# Side-chain substitutions in a minibinder against a bacterial DUF6916 protein

Target, a DUF6916 domain-containing protein: MTLDTLSPGAFSECIGQTFRLHLDPLGWVEAELIDVTPAGSRTVEAARAVGRREPFSIVLRAPGDRLAPQRTYTLENERLGRLDVFLVPIGPDALGMRYEAVFG

Starting binder, 64 residues: MNRFDETKAYIEELAKKEGETGMEQVPLHIALRLDAFFGVEIFQDEDGAPWVDMAEALRAVEEA

Predicted complex (target, then binder):
Amino acid sequence: MTLDTLSPGAFSECIGQTFRLHLDPLGWVEAELIDVTPAGSRTVEAARAVGRREPFSIVLRAPGDRLAPQRTYTLENERLGRLDVFLVPIGPDALGMRYEAVFG
Amino acid sequence: MNRFDETKAYIEELAKKEGETGMEQVPLHIALRLDAFFGVEIFQDEDGAPWVDMAEALRAVEEA
Repeated sequence: MTLDTLSPGAFSECIGQTFRLHLDPLGWVEAELIDVTPAGSRTVEAARAVGRREPFSIVLRAPGDRLAPQRTYTLENERLGRLDVFLVPIGPDALGMRYEAVFG
Repeated sequence: MNRFDETKAYIEELAKKEGETGMEQVPLHIALRLDAFFGVEIFQDEDGAPWVDMAEALRAVEEA
């Protein structure tokens, strides 16, 4: 998996899809990609001017009441393959615990 | 509301509550967004907790 797959466009095609969130040694849990948020146009233009990746964030939701600590996790998805991303729990909603990764 | 806009709202509400100047501690997920989306410098205290200069943070979120 190349760095080109870490774009907001690539993740946006996966909204609603399930990722495996790997929790060593407990195996993995399913988490749904529920949101992709790009940075504002001014920030995106600045990153492009210096050849840096466009900043954005994603949110995953894992069902149930388990709270995974903030750290780098391996995510796996059929379309995107395996990715190592730093996730931060940002609080539950009615359907589960939400986790955010910020890229940039 | 997307997280870019949520972050702007968070800083604006924090300013109403705590003031538009001075250092304020923020949750880690807010700090990461402020850094990546708005270019705000993040300071860490001795325990690793993130802090921001409110004047810088407000200017950054309002100009974006």

The site lay mostly on the target's β-strands, where a polar patch (D35, T37, S57, E100) accompanied a hydrophobic one (F86, V88, I90, V102). Loop residues A39, G40, P55 and Q70 and helical residues R42 and T43 completed it. The binder engaged this surface mainly through helix 1 (R3, F4) and helix 2 (L28, H29, L32, R33, F37).

All structures and binding effects described here were computed, not measured. Each variant was built on and compared with the template, the best design up to that point.

## 1. L28R/A36L

Binder L28, in helix 2, packed against target Q70, F86 and V88, while A36 only grazed target T43, P55, V102 and F103. The pair was strongly disfavored by the calculation and discarded. No reliable binding mode emerged. A charge beside hydrophobic residues or crowding by the larger leucine could have been responsible, but the two effects were not separated.

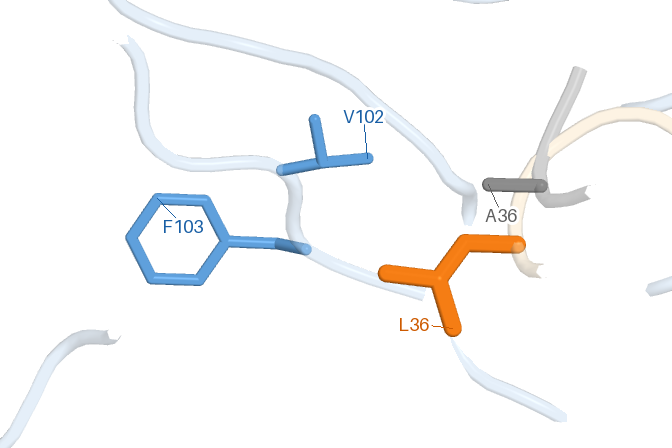
A36L is shown near target V102 and F103, with the old side chain in gray, the new one in orange and target residues in blue. These views use one predicted model apiece and draw its polar contacts as dashes; the text follows the consensus of the predictions, so the two can differ.

## 2. R3E

In binder helix 1, R3 formed salt bridges with target D35 and E100, hydrogen-bonded to T37 and S57, and packed against V59. The variant was predicted to bind much more weakly and was dropped. It could not be placed with confidence, probably because glutamate replaced attraction to two carboxylates with repulsion.

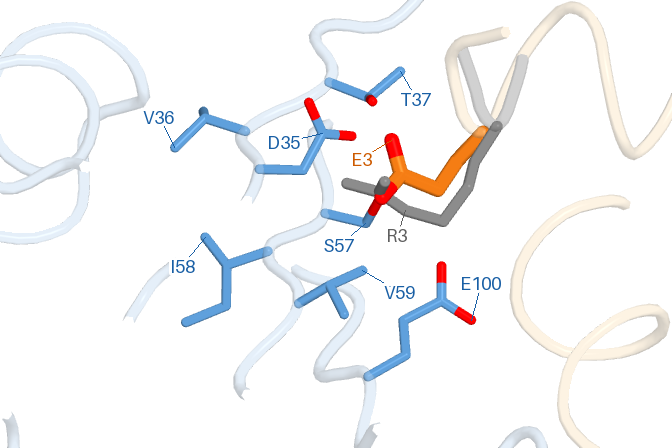
R3E is overlaid on the earlier design's pose, among target D35, T37, S57, V59 and E100.

## 3. H29N/I30M

Both positions lay in binder helix 2, where H29 rested on target V88 and I90 and I30 made no persistent target contact. The calculation favored this variant, which became the template. N29 kept both contacts and M30 gained none, while binder R3 stopped packing against target E100 but retained the salt bridge. These contacts did not explain the gain, and neither substitution could be credited alone.

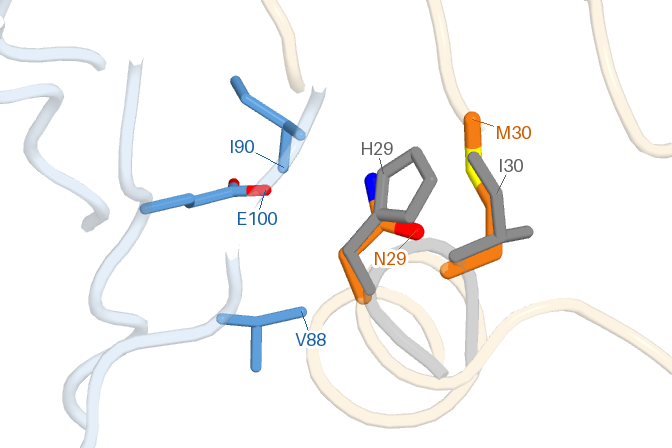
H29N/I30M is shown with target V88, I90 and E100.

## 4. N29D/L32K

Binder N29 lay against target V88 and I90, and L32, a helical turn away, against F86 and V102. Together the substitutions were predicted to be highly deleterious and were not kept. The modelled complex was unreliable. Aspartate may have been repelled by target E100, and lysine would be costly to bury against nonpolar side chains; either could have sufficed.

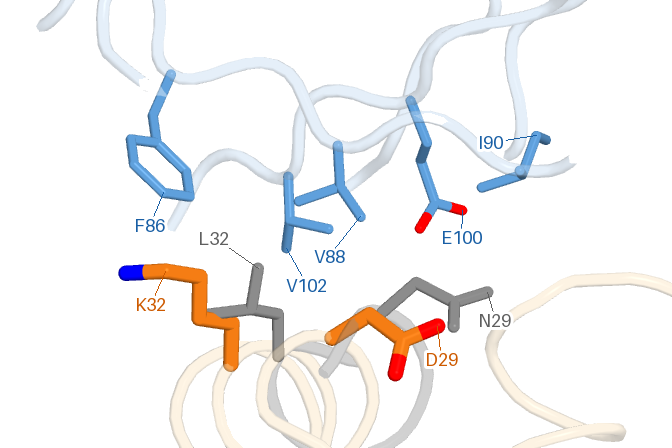
N29D/L32K is shown with target F86, V88, I90, E100 and V102.

## 5. E63A

E63, in binder helix 3, hydrogen-bonded through its backbone to target R42. Alanine was predicted to be neutral, and the template stayed as it was. A63 made only marginal contact with R42, suggesting that this peripheral interaction contributed little.

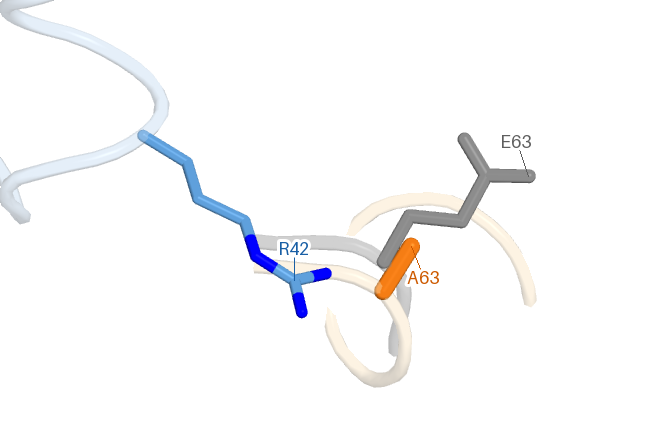
E63A is shown beside target R42.

## 6. R3W

Binder R3 still bridged target D35 and E100 and hydrogen-bonded to T37 and S57. Tryptophan was heavily disfavored by the calculation and set aside. No dependable pose was found. An indole offers bulk but no charge and just one hydrogen-bond donor, so it presumably could not reproduce arginine's polar network.

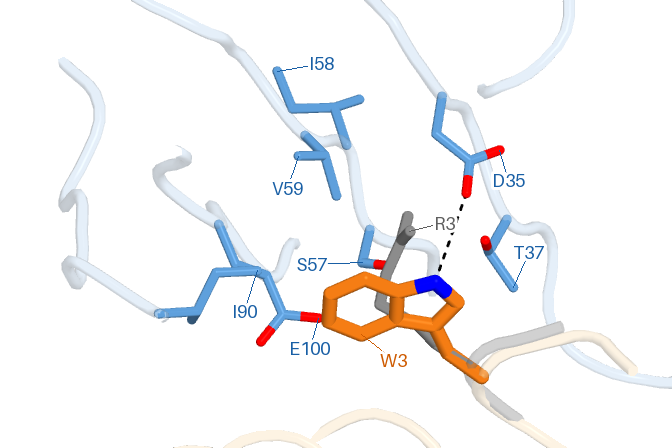
R3W is shown among target D35, T37, S57, V59 and E100.

## 7. L28H

Binder L28 spanned target Q70, F86 and V88. With histidine there, the design was predicted to bind more weakly and was not retained. H28 packed against Q70 and hydrogen-bonded to it, but lost both hydrophobic partners. The new bond apparently did not compensate for leaving the nonpolar surface.

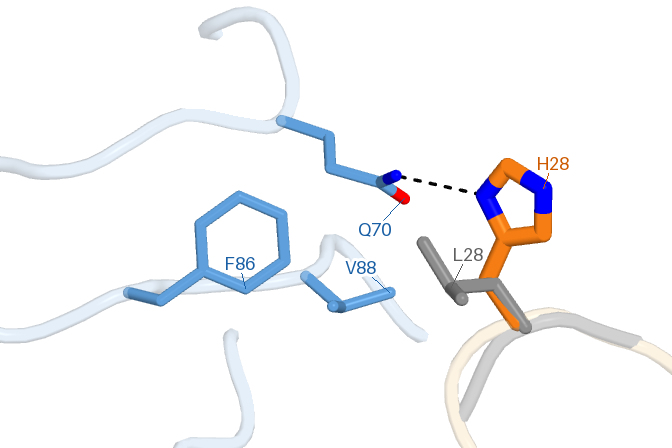
L28H is shown with target Q70, F86 and V88.

## 8. R33N

From binder helix 2, R33 formed a salt bridge with target E100. Its replacement was predicted to be severely deleterious, so arginine stayed. The variant had no well-defined placement. Asparagine is short and uncharged, and its failure suggested a need for arginine's reach, charge or both.

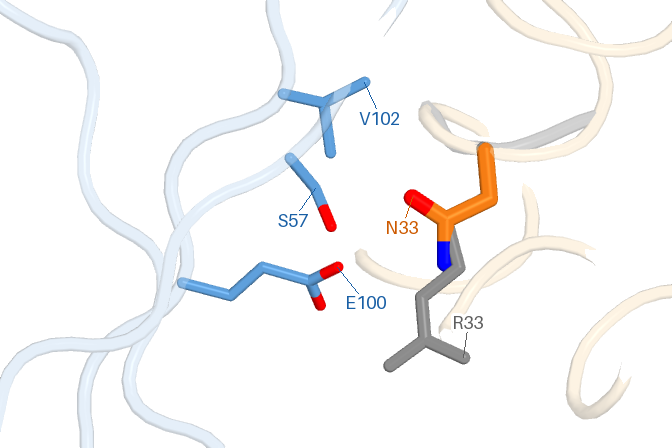
R33N is overlaid on the earlier design's pose, near target S57, E100 and V102.

## 9. R3E

This substitution recurred, now on the H29N/I30M template, where binder R3 paired with target D35 and E100. The calculation strongly disfavored it, and it was dropped again. As before, no credible complex resulted, consistent with charge repulsion that the helix 2 changes could not offset.

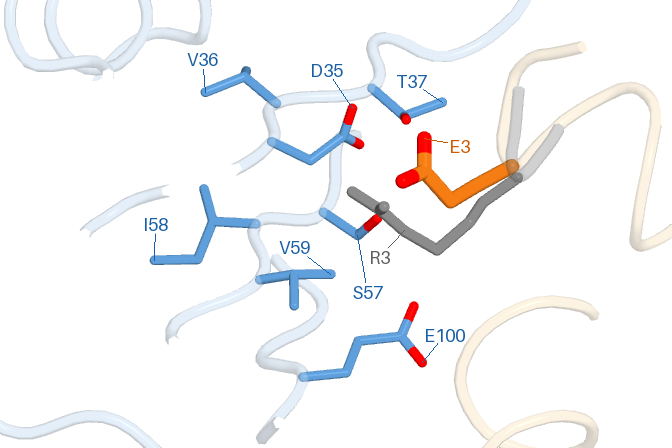
R3E is superimposed on the earlier design's pose, with target D35, T37, S57 and E100.

## 10. R33E

Here glutamate replaced binder R33, the salt-bridge partner of target E100. Far weaker binding was predicted, and the template was unchanged. The pose was again uncertain. Repulsion from E100 was plausible, but because neutral asparagine had also failed, losing the salt bridge may have been enough.

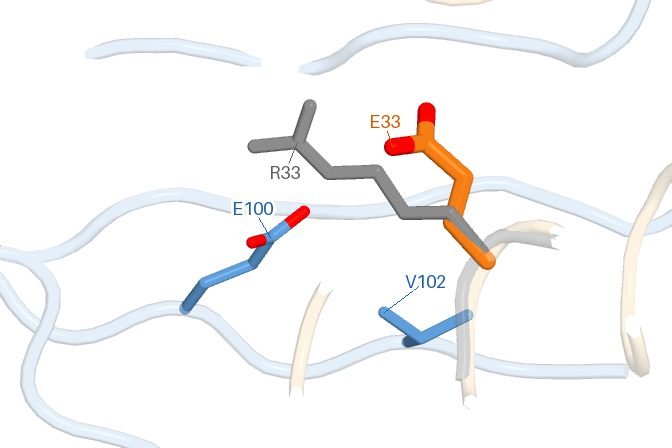
R33E is overlaid on the earlier design's pose, near target E100 and V102.

## 11. L32I

Binder L32 packed against target F86 and V102. Its isomer was predicted to be deleterious and was not adopted. I32 touched the same two residues, so the contacts gave no explanation. Isoleucine's β-branch may have fitted less well or been less favorable within the helix.

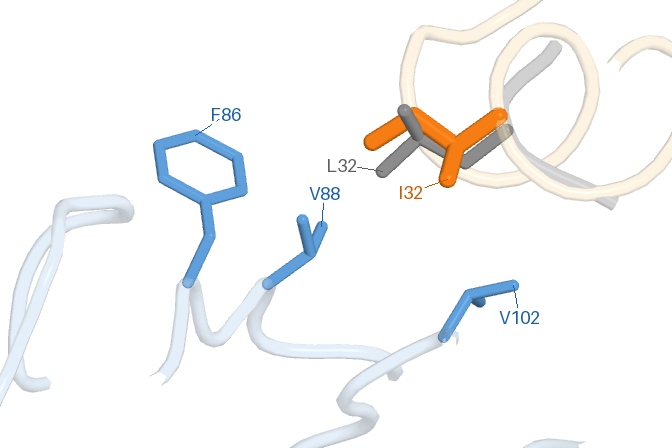
L32I is shown with target F86, V88 and V102.

## 12. F37Y

F37, in binder helix 2, lay against target A39, P55 and F56, and its backbone hydrogen-bonded to T43. The tyrosine variant was predicted to bind more tightly and was carried forward. Y37 preserved the ring packing and hydrogen-bonded to the backbone of target T37 and S57 and to the S57 side chain, although the T43 bond disappeared. Elsewhere, binder F4 gained contact with target T43, and binder N29 lost contact with target V88. The added hydroxyl probably helped by satisfying polar groups beside the ring.

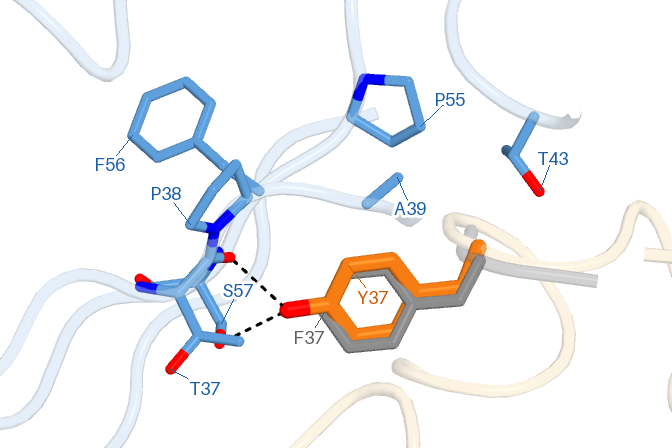
F37Y is shown with target T37, A39, T43, P55, F56 and S57.

## 13. L28M

Binder L28 still contacted target Q70, F86 and V88. Methionine was predicted to be beneficial, giving a new template. M28 kept Q70 and V88 but not F86, while neighboring binder N29 regained target V88 and formed a hydrogen bond to E100. A flexible, nonpolar side chain may have let this part of helix 2 settle better. Since histidine had also lost F86, the V88 contact seemed the more important one.

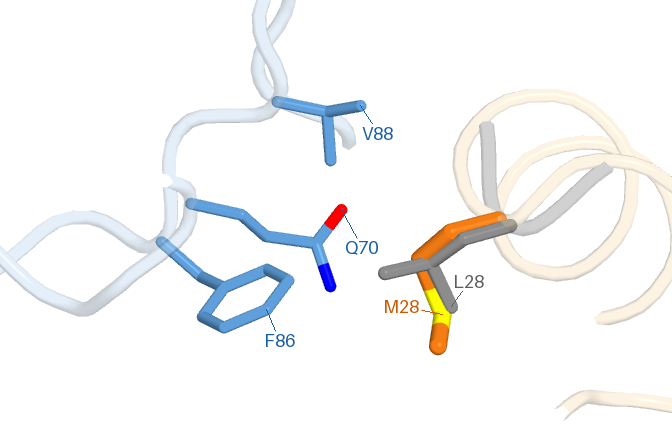
L28M is shown with target Q70, F86 and V88.

## 14. D5E

D5, in binder helix 1, had no lasting contact with the target. The calculation registered essentially no change, and aspartate was kept. E5 likewise stayed clear of the target, as might be expected of a conservative change outside the interface.

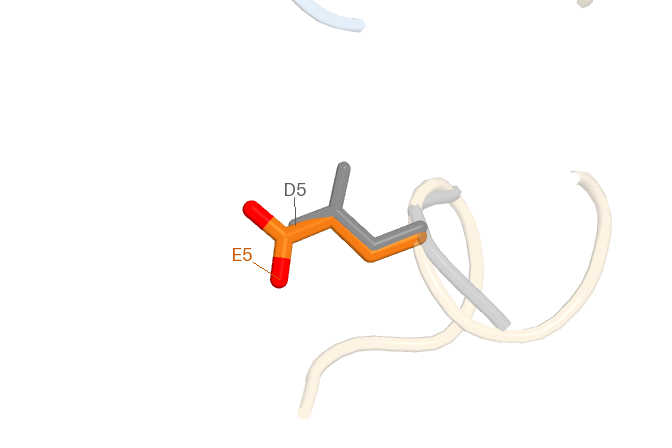
D5E is shown with no target residue close enough to be drawn.

## 15. R3E/Y37F

Binder R3 held the salt bridges to target D35 and E100, and binder Y37 shared its hydrogen-bond partners, target T37 and S57. This combination was predicted to bind much more weakly and was abandoned. It yielded no trustworthy pose. R3E alone had twice done the same with phenylalanine at position 37, so it was the likely main cause.

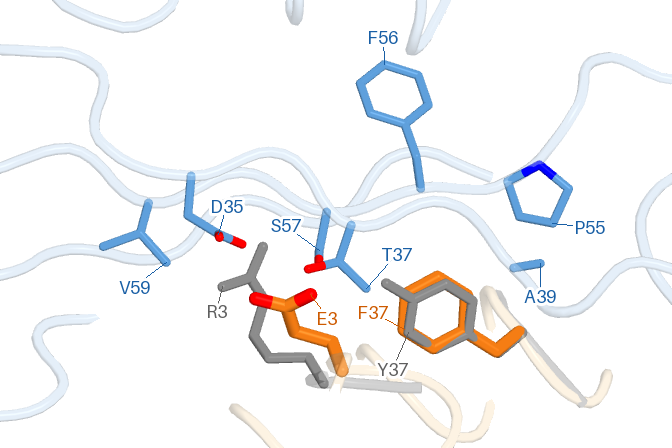
R3E/Y37F is overlaid on the earlier design's pose, with target D35, T37, P55, F56 and S57.

## 16. N29S/A64N

Binder N29 packed against target V88 and I90 and hydrogen-bonded to E100, whereas the C-terminal A64 merely brushed target R42 and T43. The variant was disfavored by the calculation, and the template stood. S29 hardly reached its three former partners, although N64 hydrogen-bonded to target T43 and binder R33 gained packing against target E100. Serine was perhaps too short, but the substitutions were not tested separately.

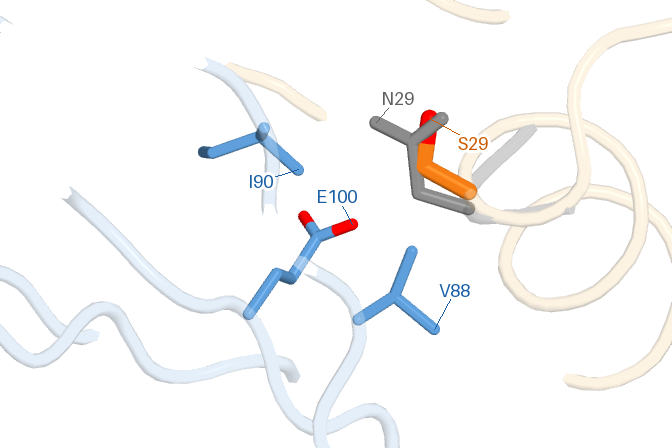
N29S is shown with target V88, I90 and E100.

## Final design and target preferences

The best design was variant 13, which carried L28M/H29N/I30M/F37Y. It had a confidently modelled interface and was predicted to bind far more tightly than the starting binder.

Final sequence: MNRFDETKAYIEELAKKEGETGMEQVPMNMALRLDAYFGVEIFQDEDGAPWVDMAEALRAVEEA

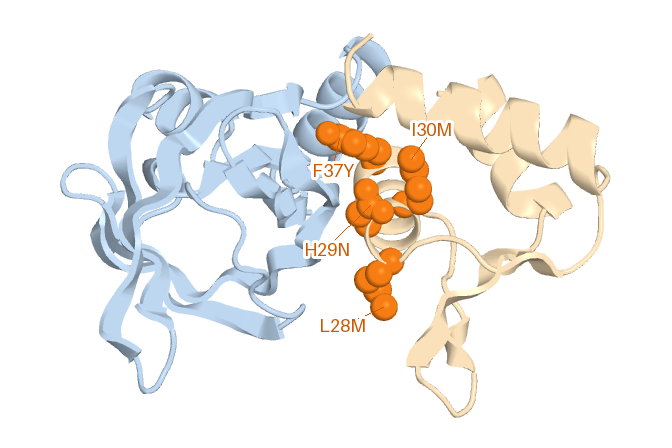
The whole final complex is shown with the target in pale blue, the binder in pale orange and the side chains that differ from the start as orange spheres.

The predictions favored two arginines facing the target's acidic residues: binder R3 for D35 and E100, and binder R33 for E100. Every replacement tried, charged or neutral, was strongly disfavored. At binder position 37 they preferred tyrosine, with its ring on target A39, P55 and F56 and its hydroxyl available to T37 and S57.

Against the hydrophobic patch, the predictions favored flexible, nonpolar methionine at binder position 28, over target V88, and leucine at position 32, over target F86 and V102. Asparagine at binder position 29 combined packing with a hydrogen bond to target E100, although its contribution was never isolated. The conservative change at binder position 5 and the truncation at 63 mattered little. The calculations argued against histidine at 28, β-branching at 32 and, on evidence from paired substitutions only, new charges facing the hydrophobic patch.